Notebook: a 90-residue minibinder against a bacterial GH114 glycoside hydrolase domain

The target is a glycoside hydrolase family GH114 TIM-barrel domain from Bacteria. The patch to be covered is made mostly of helix surface and sets a mixed chemical problem. Basic side chains are scattered across it, two acids sit among them, and small apolar and aromatic patches lie between. A binder has to pair charges correctly and still bury enough greasy surface. Everything below is computed, not measured: structures come from a prediction model, and each outcome reflects that model's score for the interface, not an assay.

Target sequence: MAGVKRALAAAVLAGMTLAAPSLRAETPWVVYYADKEPLSAFEPYKLVVLDSEHHPPLRPLKERGKTLLGYISLGEVESHRPWYETVKGWGILSAENPNWPGSFYVDVRDKRWTELVVAELVPALLRKGFDGIFLDTLDNPPHLERTDPKAFAGMTEAAARLVTALRRHYPGIRIMQNRAYELLPQTAGVIDYALGESVTAGWDFAGGTPHLQPADDTAFQVEALTAAKRANPALEVMTLDYWNPDDAAGVARLYATERARGFSPYVATVELDRVVREPKP
Starting binder sequence: MEELTDEEIKEKLKELKEFVKEFLKENDLDPKDIRVFPSSVVFRVPKELFKKFKKYAKENGYTANVRRLEDTEALIISPFDDEDDEEDEE

The two are predicted to dock like this:
């Protein structure tokens, strides 16, 4: 066995390595919540995450082969949205988000919220030409449950069920989940992309500057994202780190750092109102 | 894609709500849980009526606007010609 079978096993392993699941190529991606950048700004990117209302024309981007994701807030509802009065009338809005005047936490345990998201919010995005959805504010349900377990028992499980329901009702769309790491044990198998926002570098709102995250916060996020990838090898982990674009060396280091983890990086300003190109080597 | 004004959407939604009420009445169901959203009408029927409603909608010119929700047991109809992404179980 040692000579011939080891040679055949080595050839089989080399062939299995060549035929094994290909290393997932990094998807160049961008998130942009404005409408002033020219279409040429998006040329380097295959995956483009946009605001649902304030965005560049979608058709030219689709014609250039871009995959477009539209923003949806699942954990809170803004008072200017057409569905706000309906949801408020259901009695499922609670405290105003102290960091976002006019936005209110929503009780995601209520099945009418799932129906609204599935029946109204997602179809409206798809009708505009988006290929999928970017799910935000899903940290809110676990946060509410931790803060007041008596009032909000089951919010974490309900949030994970909402993401799972979206996959069941829309089997063919692209789904990206922002953070909400407590949900990933249940949701990693039903999403296409998991986004780590501020894994290595975040924004210090008090100082008005980017900053490196504490090492233990980074380690926690990396472990959660890596575990999700292990549970679903088809999942792509994206990262969004914040930095000063005038510090090209710093931006380049963030790209390299996230790539070394096997993640697909984008580095931006916190406003997400401009496209920041990766510095050339 | 058809561009409808907000007023046209509201009028179509009113028509769709009445269309759904008629179906529910003919099947001895309570119209209590009809929900009207900004661009859709959502309602519930027993699962065995899903195919019957889709046929009823199609016969009245609404076939492209019907979407069946597999896990919520709710049906969706809208004034738009959305793709029917539904997979029938039977």
């Amino acid at each position: 066995m040692a000579g011939v079978k080891r040679a055949l096993a080595a050839a089989v392993l080399a062939g299995m390595t060549l035929a094994a699941p290909s290393l997932r190529a990094e998807t160049p991606w961008v998130v942009y919540y404005a409408d002033k950048e020219p279409l040429s700004a998006f040329e380097p990117y295959k995956l483009v995450v946009l605001d649902s209302e304030h965005h560049p024309p979608l058709r030219p981007l689709k014609e250039r082969g871009k995959t477009l994701l539209g923003y949806i807030s699942l954990g809170e509802v803004e008072s200017h949205r057409p569905w706000y009065e309906t949801v408020k009338g259901w009695g499922i809005l609670s405290a105003e988000n102290p960091n976002w005047p006019g936005s209110f936490y929503v009780d995601v345990r209520d099945k009418r919220w799932t129906e609204l998201v599935v029946a109204e919010l997602v179809p409206a995005l798809l009708r505009k030409g988006f290929d999928g959805i970017f799910l935000d504010t899903l940290d809110n349900p676990p946060h509410l449950e931790r803060t007041d377990p008596k009032a909000f028992a089951g919010m974490t499980e309900a949030a994970a069920r909402l993401v799972t329901a979206l996959r069941r009702h829309y089997p063919g769309i692209r789904i990206m989940q922002n953070r909400a790491y407590e949900l990933l044990p249940q949701t990693a198998g039903v999403i296409d992309y998991a986004l780590g926002e501020s894994v290595t570098a975040g924004w210090d709102f008090a100082g008005g500057t980017p900053h490196l995250q504490p090492a233990d916060d980074t380690a926690f996020q990396v472990e959660a994202l890596t575990a999700a990838k292990r549970a679903n090898p088809a999942l792509e982990v994206m990262t969004l780190d914040y930095w000063n674009p005038d510090d090209a060396a710093g931006v380049a280091r963030l790209y390299a750092t996230e790539r070394a983890r096997g993640f697909s990086p984008y580095v931006a300003t916190v406003e997400l109102d401009r496209v920041v190109r990766e510095p050339k080597p | 894609m058809e561009e409808l004004t907000d007023e046209e959407i509201k009028e179509k939604l009113k028509e769709l709500k009445e269309f759904v009420k008629e179906f529910l009445k003919e099947n001895d169901l309570d119209p209590k849980d009809i929900r009207v959203f900004p661009s859709s009408v959502v309602f519930r029927v027993p699962k065995e009526l899903f195919k019957k409603f889709k046929k009823y909608a199609k016969e009245n010119g609404y076939t492209a606007n019907v979407r069946r929700l597999e896990d919520t047991e709710a049906l969706i109809i809208s004034p738009f010609d959305d793709e029917d992404d539904e997979e029938d179980e039977e």

On the target, the basic residues are K111, R112, R127, R161 and R168, and the acids are E115 and E120. The apolar and aromatic surface includes W90, V118, A119, L126, Y170 and P171. In the starting model, the binder's first strand and the turn after it do much of the work. R35 forms a salt bridge with target E115 while lying against R112, F37 sits among W90, E115, L116 and E120, and S39 and S40 hydrogen-bond to E120. R44 also pairs with E115. Further along the binder, R67 touches Y170, F80 covers R127, and D82 forms a salt bridge with R127. This design was the first incumbent.

1. Trial 1 was a swap of D to F at position 85, in the binder's C-terminal loop. The predicted effect was neutral, and the incumbent stayed. D85 had only grazed target H169 and Y170, whereas F85 lay against Y170, and neighboring E86 gained a hydrogen bond to H169. The aromatic ring probably suited Y170, but the contacts do not show why this brought no net gain.

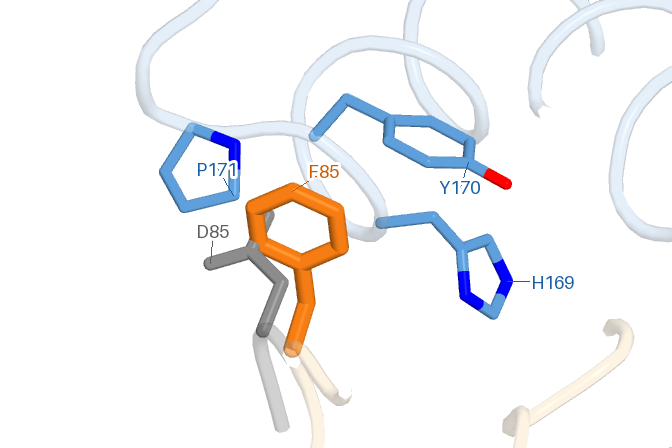
Close-up of D to F at position 85, with the old side chain in gray, the new one in orange and target residues H169, Y170 and P171 in blue. Each close-up shows one of several predicted models, with close polar atoms joined by dashes; the text goes by what most predictions agree on, which may be fewer bonds.

2. Trial 2 was a swap of R to E at position 35, on the binder's first strand. It scored far below the incumbent and was not kept. R35 had paired with target E115 and rested on R112, despite the like charge there. With E35 the model could not settle on a reliable placement, so no new contacts can be read. A likely reason is charge: an acid facing E115 replaces attraction with repulsion.

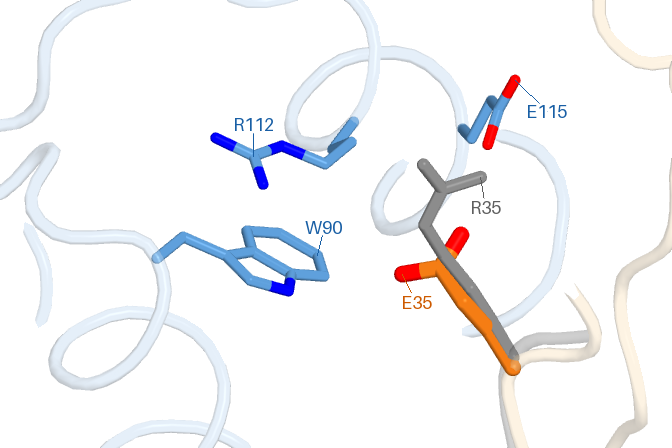
Close-up of R to E at position 35, with the variant laid onto the earlier design's pose and target residues W90, R112 and E115 drawn.

3. Trial 3 was a swap of F to V at position 80, in the loop after the binder's last strand. By the model, the variant was much less likely to bind, and F80 remained. The phenyl ring had covered target R127. For V80 the predicted pose was too uncertain to interpret. The smaller side chain, with no aromatic face, probably offered R127 too little surface.

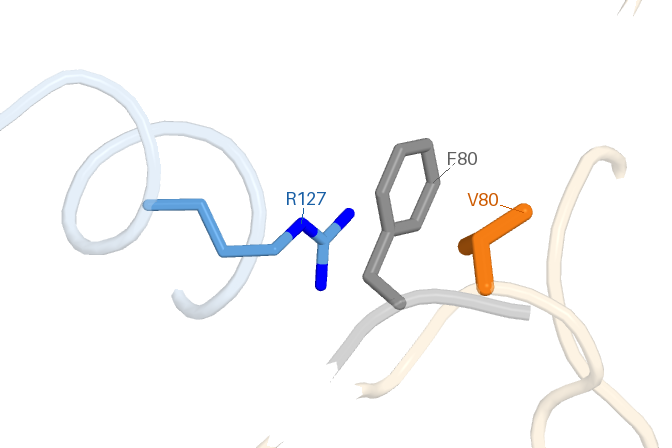
Close-up of F to V at position 80, with target residue R127 drawn.

4. Trial 4 was a swap of R to L at position 67, on the binder's third strand. It was predicted to improve binding, and L67 was carried forward in a new incumbent. R67 had lain along target Y170; L67 instead met V118, A119 and H169, while binder E70 came to rest against R161. An uncharged, apolar side chain probably suits the V118 and A119 surface better than a charged one.

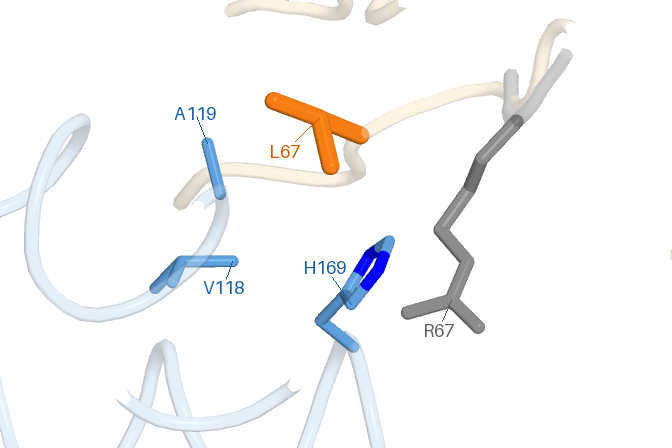
Close-up of R to L at position 67, with the old binder laid onto the new pose and target residues V118, A119 and H169 drawn.

5. Trial 5 was D to F at position 85 again, this time with L67 in place. The variant scored above the incumbent, and F85 joined L67 in the design. D85 had no lasting contact in this background, while F85 reached target V118, H169 and Y170. Elsewhere, the S39 side chain gained a hydrogen bond to R127 and the S40 side chain one to the backbone of A119. In trial 1 the same ring had touched only Y170, so the wider apolar contact beside L67 may explain the different result.

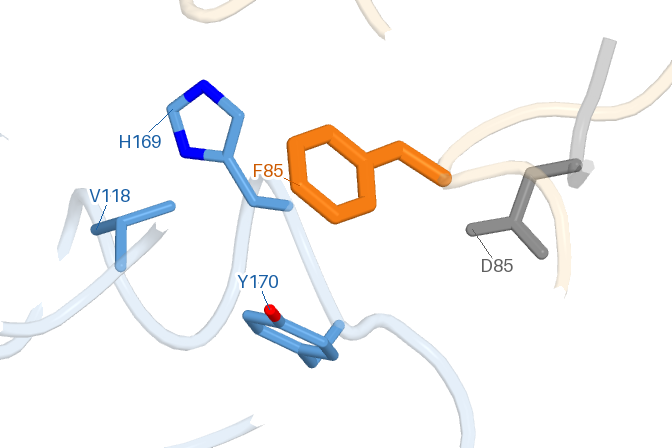
Close-up of D to F at position 85, with the old binder laid onto the new pose and target residues V118, H169 and Y170 drawn.

6. Trial 6 was a swap of R to W at position 35. The result was strongly inferior by the score, so R35 stayed. W35 still lay against target R112 but lost both the contact with W90 and the salt bridge with E115. Tryptophan is large but carries no charge, which probably left E115 without its partner at this position.

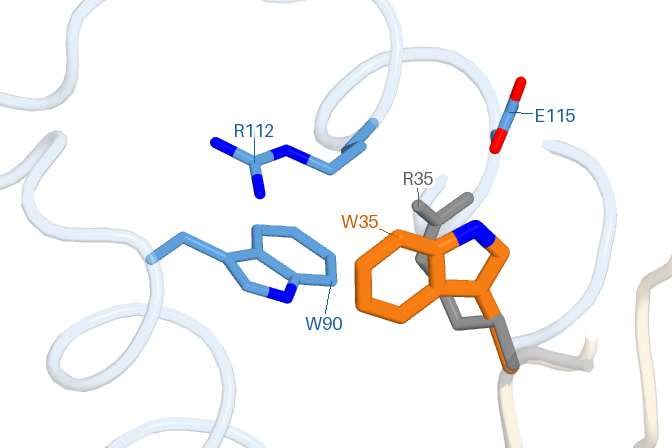
Close-up of R to W at position 35, with target residues W90, R112 and E115 drawn.

7. Trial 7 was a swap of L to H at position 67. The predicted effect was strongly negative, and the incumbent kept L67. The leucine had been touching target E115 and V118; H67 touched V118 and H169. Around it, F85 lost V118 and H169, and L69 lost K111. Histidine is more polar than leucine, which probably makes it a poorer filler for this apolar spot.

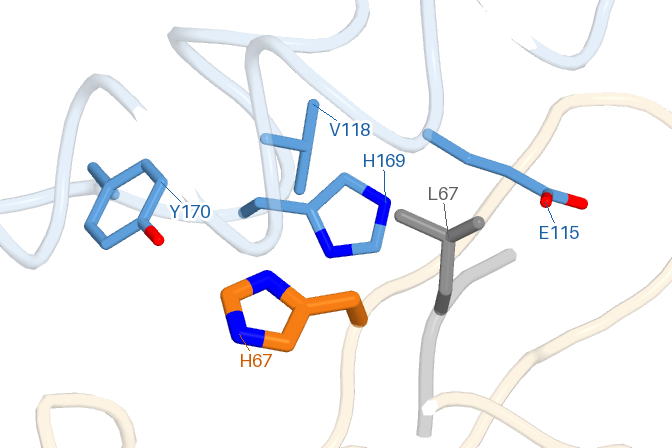
Close-up of L to H at position 67, with target residues E115, V118, H169 and Y170 drawn.

8. Trial 8 was a swap of R to K at position 68, also on the third strand. It was predicted to impair binding, and R68 was retained. R68 had rested on target R168 despite their like charge, and its backbone hydrogen-bonded to H169. K68 kept only the backbone bond. The S39 bond to R127, the S40 bond to A119 and the F85 contact with V118 also disappeared. Since both side chains are positive, the lost contact surface is a likelier cause than charge.

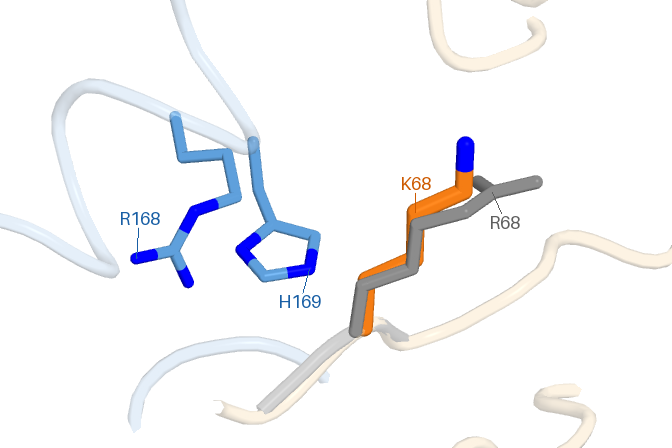
Close-up of R to K at position 68, with target residues R168 and H169 drawn.

9. Trial 9 combined two swaps, P to V at position 79 and E to K at position 86, both in the C-terminal part of the binder. The pair was superior by the score, and both changes were carried forward. Position 79 had no steady target contact before or after. E86 had none either, but K86 lay against target P171, and its backbone hydrogen-bonded to H169. V42 also gained contact with E115, R68 with H169 and D82 with P123, while S40 lost its bond to A119. The new contacts at position 86 may account for the gain, but the swaps were not separated, so neither can be given the credit.

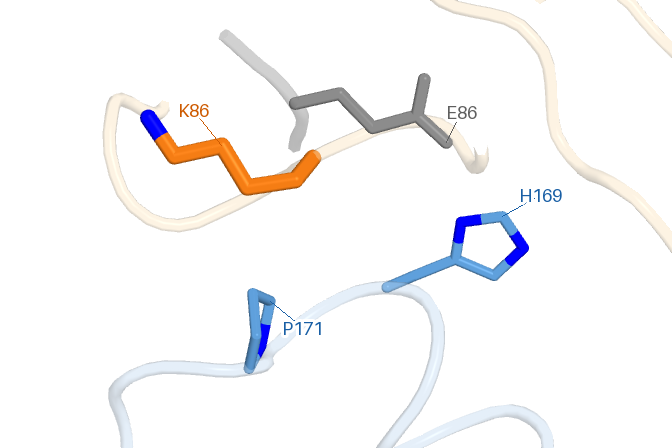
Close-up of E to K at position 86, with target residues H169 and P171 drawn.

10. Trial 10 was a swap of F to W at position 80. The variant scored below the incumbent, and F80 stayed. W80 still covered target R127, so the direct contact does not explain the drop. Nearby, S39 lost its hydrogen bond to R127, V42 lost E115 and R68 lost H169, although F37, P38 and S40 each gained a contact. The bulkier ring may have disturbed its surroundings.

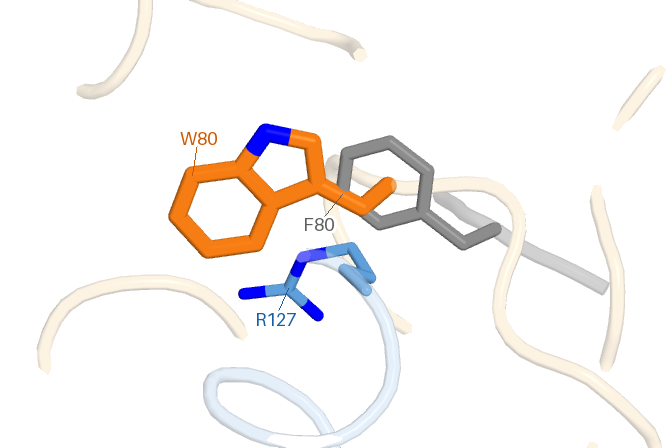
Close-up of F to W at position 80, with target residue R127 drawn.

11. Trial 11 was a swap of R to D at position 35. By the model, binding became far less likely, and the incumbent was unchanged. D35 still touched target R112 but lost W90, and it sat near E115 with the same negative charge. The whole pose shifted, with contacts lost at S39, R68 and D82. Replacing a salt bridge with like-charge repulsion is the probable reason.

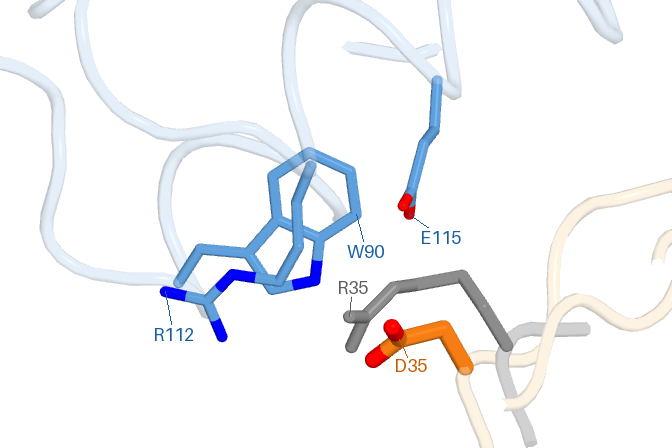
Close-up of R to D at position 35, with target residues W90, R112 and E115 drawn.

12. Trial 12 was a swap of K to Y at position 86. The predicted effect was negative, so K86 was kept. Y86 lay against target H169, but the backbone hydrogen bonds to H169 and the contact with P171 were gone. S39 also lost R127. The new aromatic contact apparently did not make up for those losses.

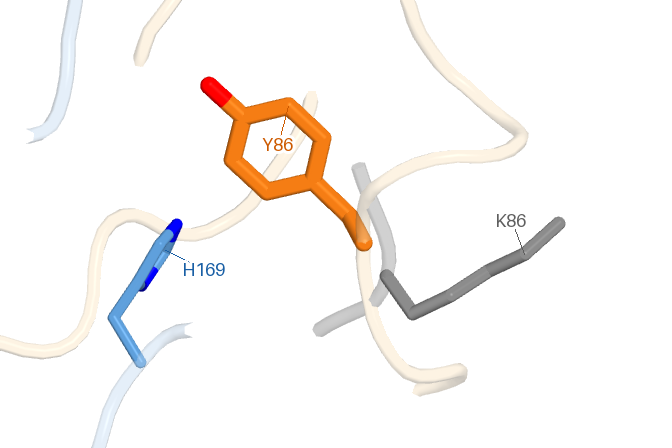
Close-up of K to Y at position 86, with the old binder laid onto the new pose and target residue H169 drawn.

13. Trial 13 was a swap of K to R at position 86. This too was inferior by the score, and K86 remained. R86 made only a glancing contact with target P171 and had no backbone bonds to H169. Because the positive charge was preserved, charge alone cannot explain the drop; the lost contacts are the more plausible reason.

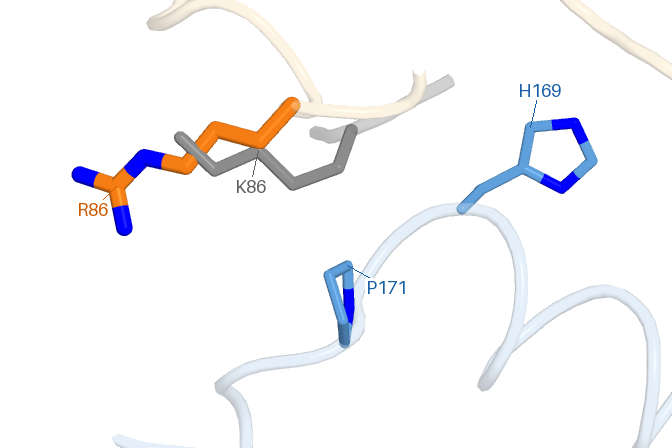
Close-up of K to R at position 86, with target residues H169 and P171 drawn.

14. Trial 14 was a swap of D to L at position 84, in the C-terminal loop. It was predicted to weaken binding, and D84 stayed. D84 had rested against target L126 and Y170; L84 kept L126, gained P123 and lost Y170. S39 lost R127, R68 lost H169 and D82 lost P123. Leucine is apolar and still found apolar partners, so the drop more likely reflects the contacts lost around it.

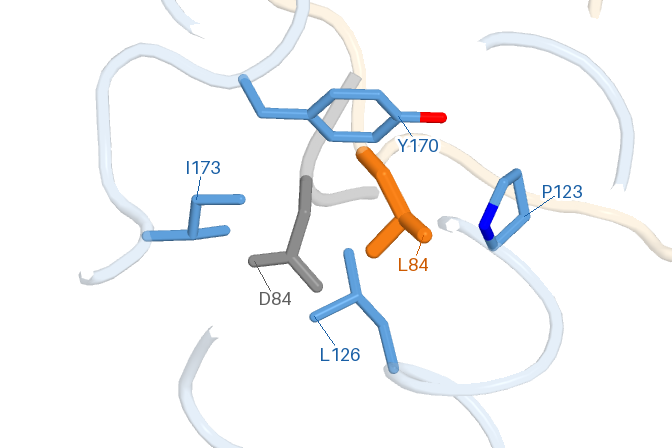
Close-up of D to L at position 84, with target residues P123, L126, Y170 and I173 drawn.

15. Trial 15 was a swap of D to P at position 84. The variant was less likely to bind, by the model, and the incumbent held. P84 touched only target P123, giving up both L126 and Y170, and the same contacts at S39, R68 and D82 were lost as with leucine. Proline's rigid ring may suit this loop poorly.

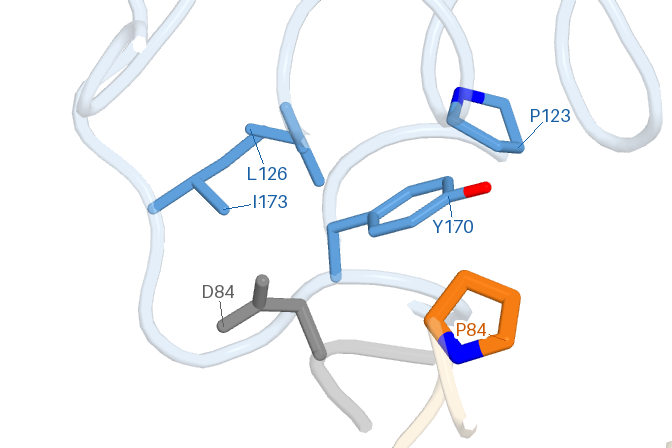
Close-up of D to P at position 84, with target residues P123, L126, Y170 and I173 drawn.

The overall best was the design from trial 9, carrying L67, F85, V79 and K86. It scored far above the starting design, and its predicted interface is confident.

Final binder sequence: MEELTDEEIKEKLKELKEFVKEFLKENDLDPKDIRVFPSSVVFRVPKELFKKFKKYAKENGYTANVLRLEDTEALIISVFDDEDFKEDEE

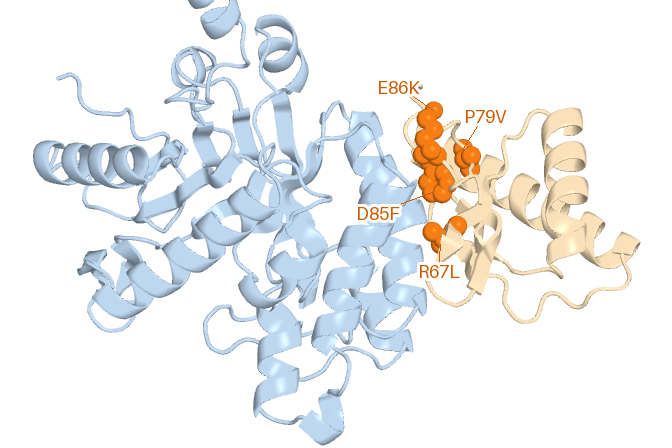
The whole final complex, with the target in pale blue, the binder in pale orange and the side chains that differ from the start as orange spheres.

What this target wants, as far as the predictions go, is charge in the right places around an apolar center. Position 35 favors arginine, which pairs with target E115; acids and tryptophan there all cost heavily. Position 67 favors leucine near V118, with arginine and histidine both scoring lower. Phenylalanine at position 85 helped once L67 was present but was neutral beside R67, so the two are best considered together. Position 80 favors phenylalanine over R127: valine was much worse and tryptophan plainly worse.

At position 68, arginine was preferred to lysine even though it sits near R168. Position 84 favored aspartate over leucine or proline, a warning against adding greasy or rigid residues to this loop merely because apolar surface is nearby. Lysine at position 86 outscored tyrosine and arginine, but its advantage over the original glutamate was tested only together with V79, so that part remains open.

Other contacts in the final model were never varied: F37 among W90 and L116, S39 and S40 bonding to E120, R44 pairing with E115, and the acids E70, D71, D82 and D88 pairing with R161, K111, R127 and R168. They fit the same pattern of opposite charges around an apolar middle and look worth keeping, though no trial tested them directly.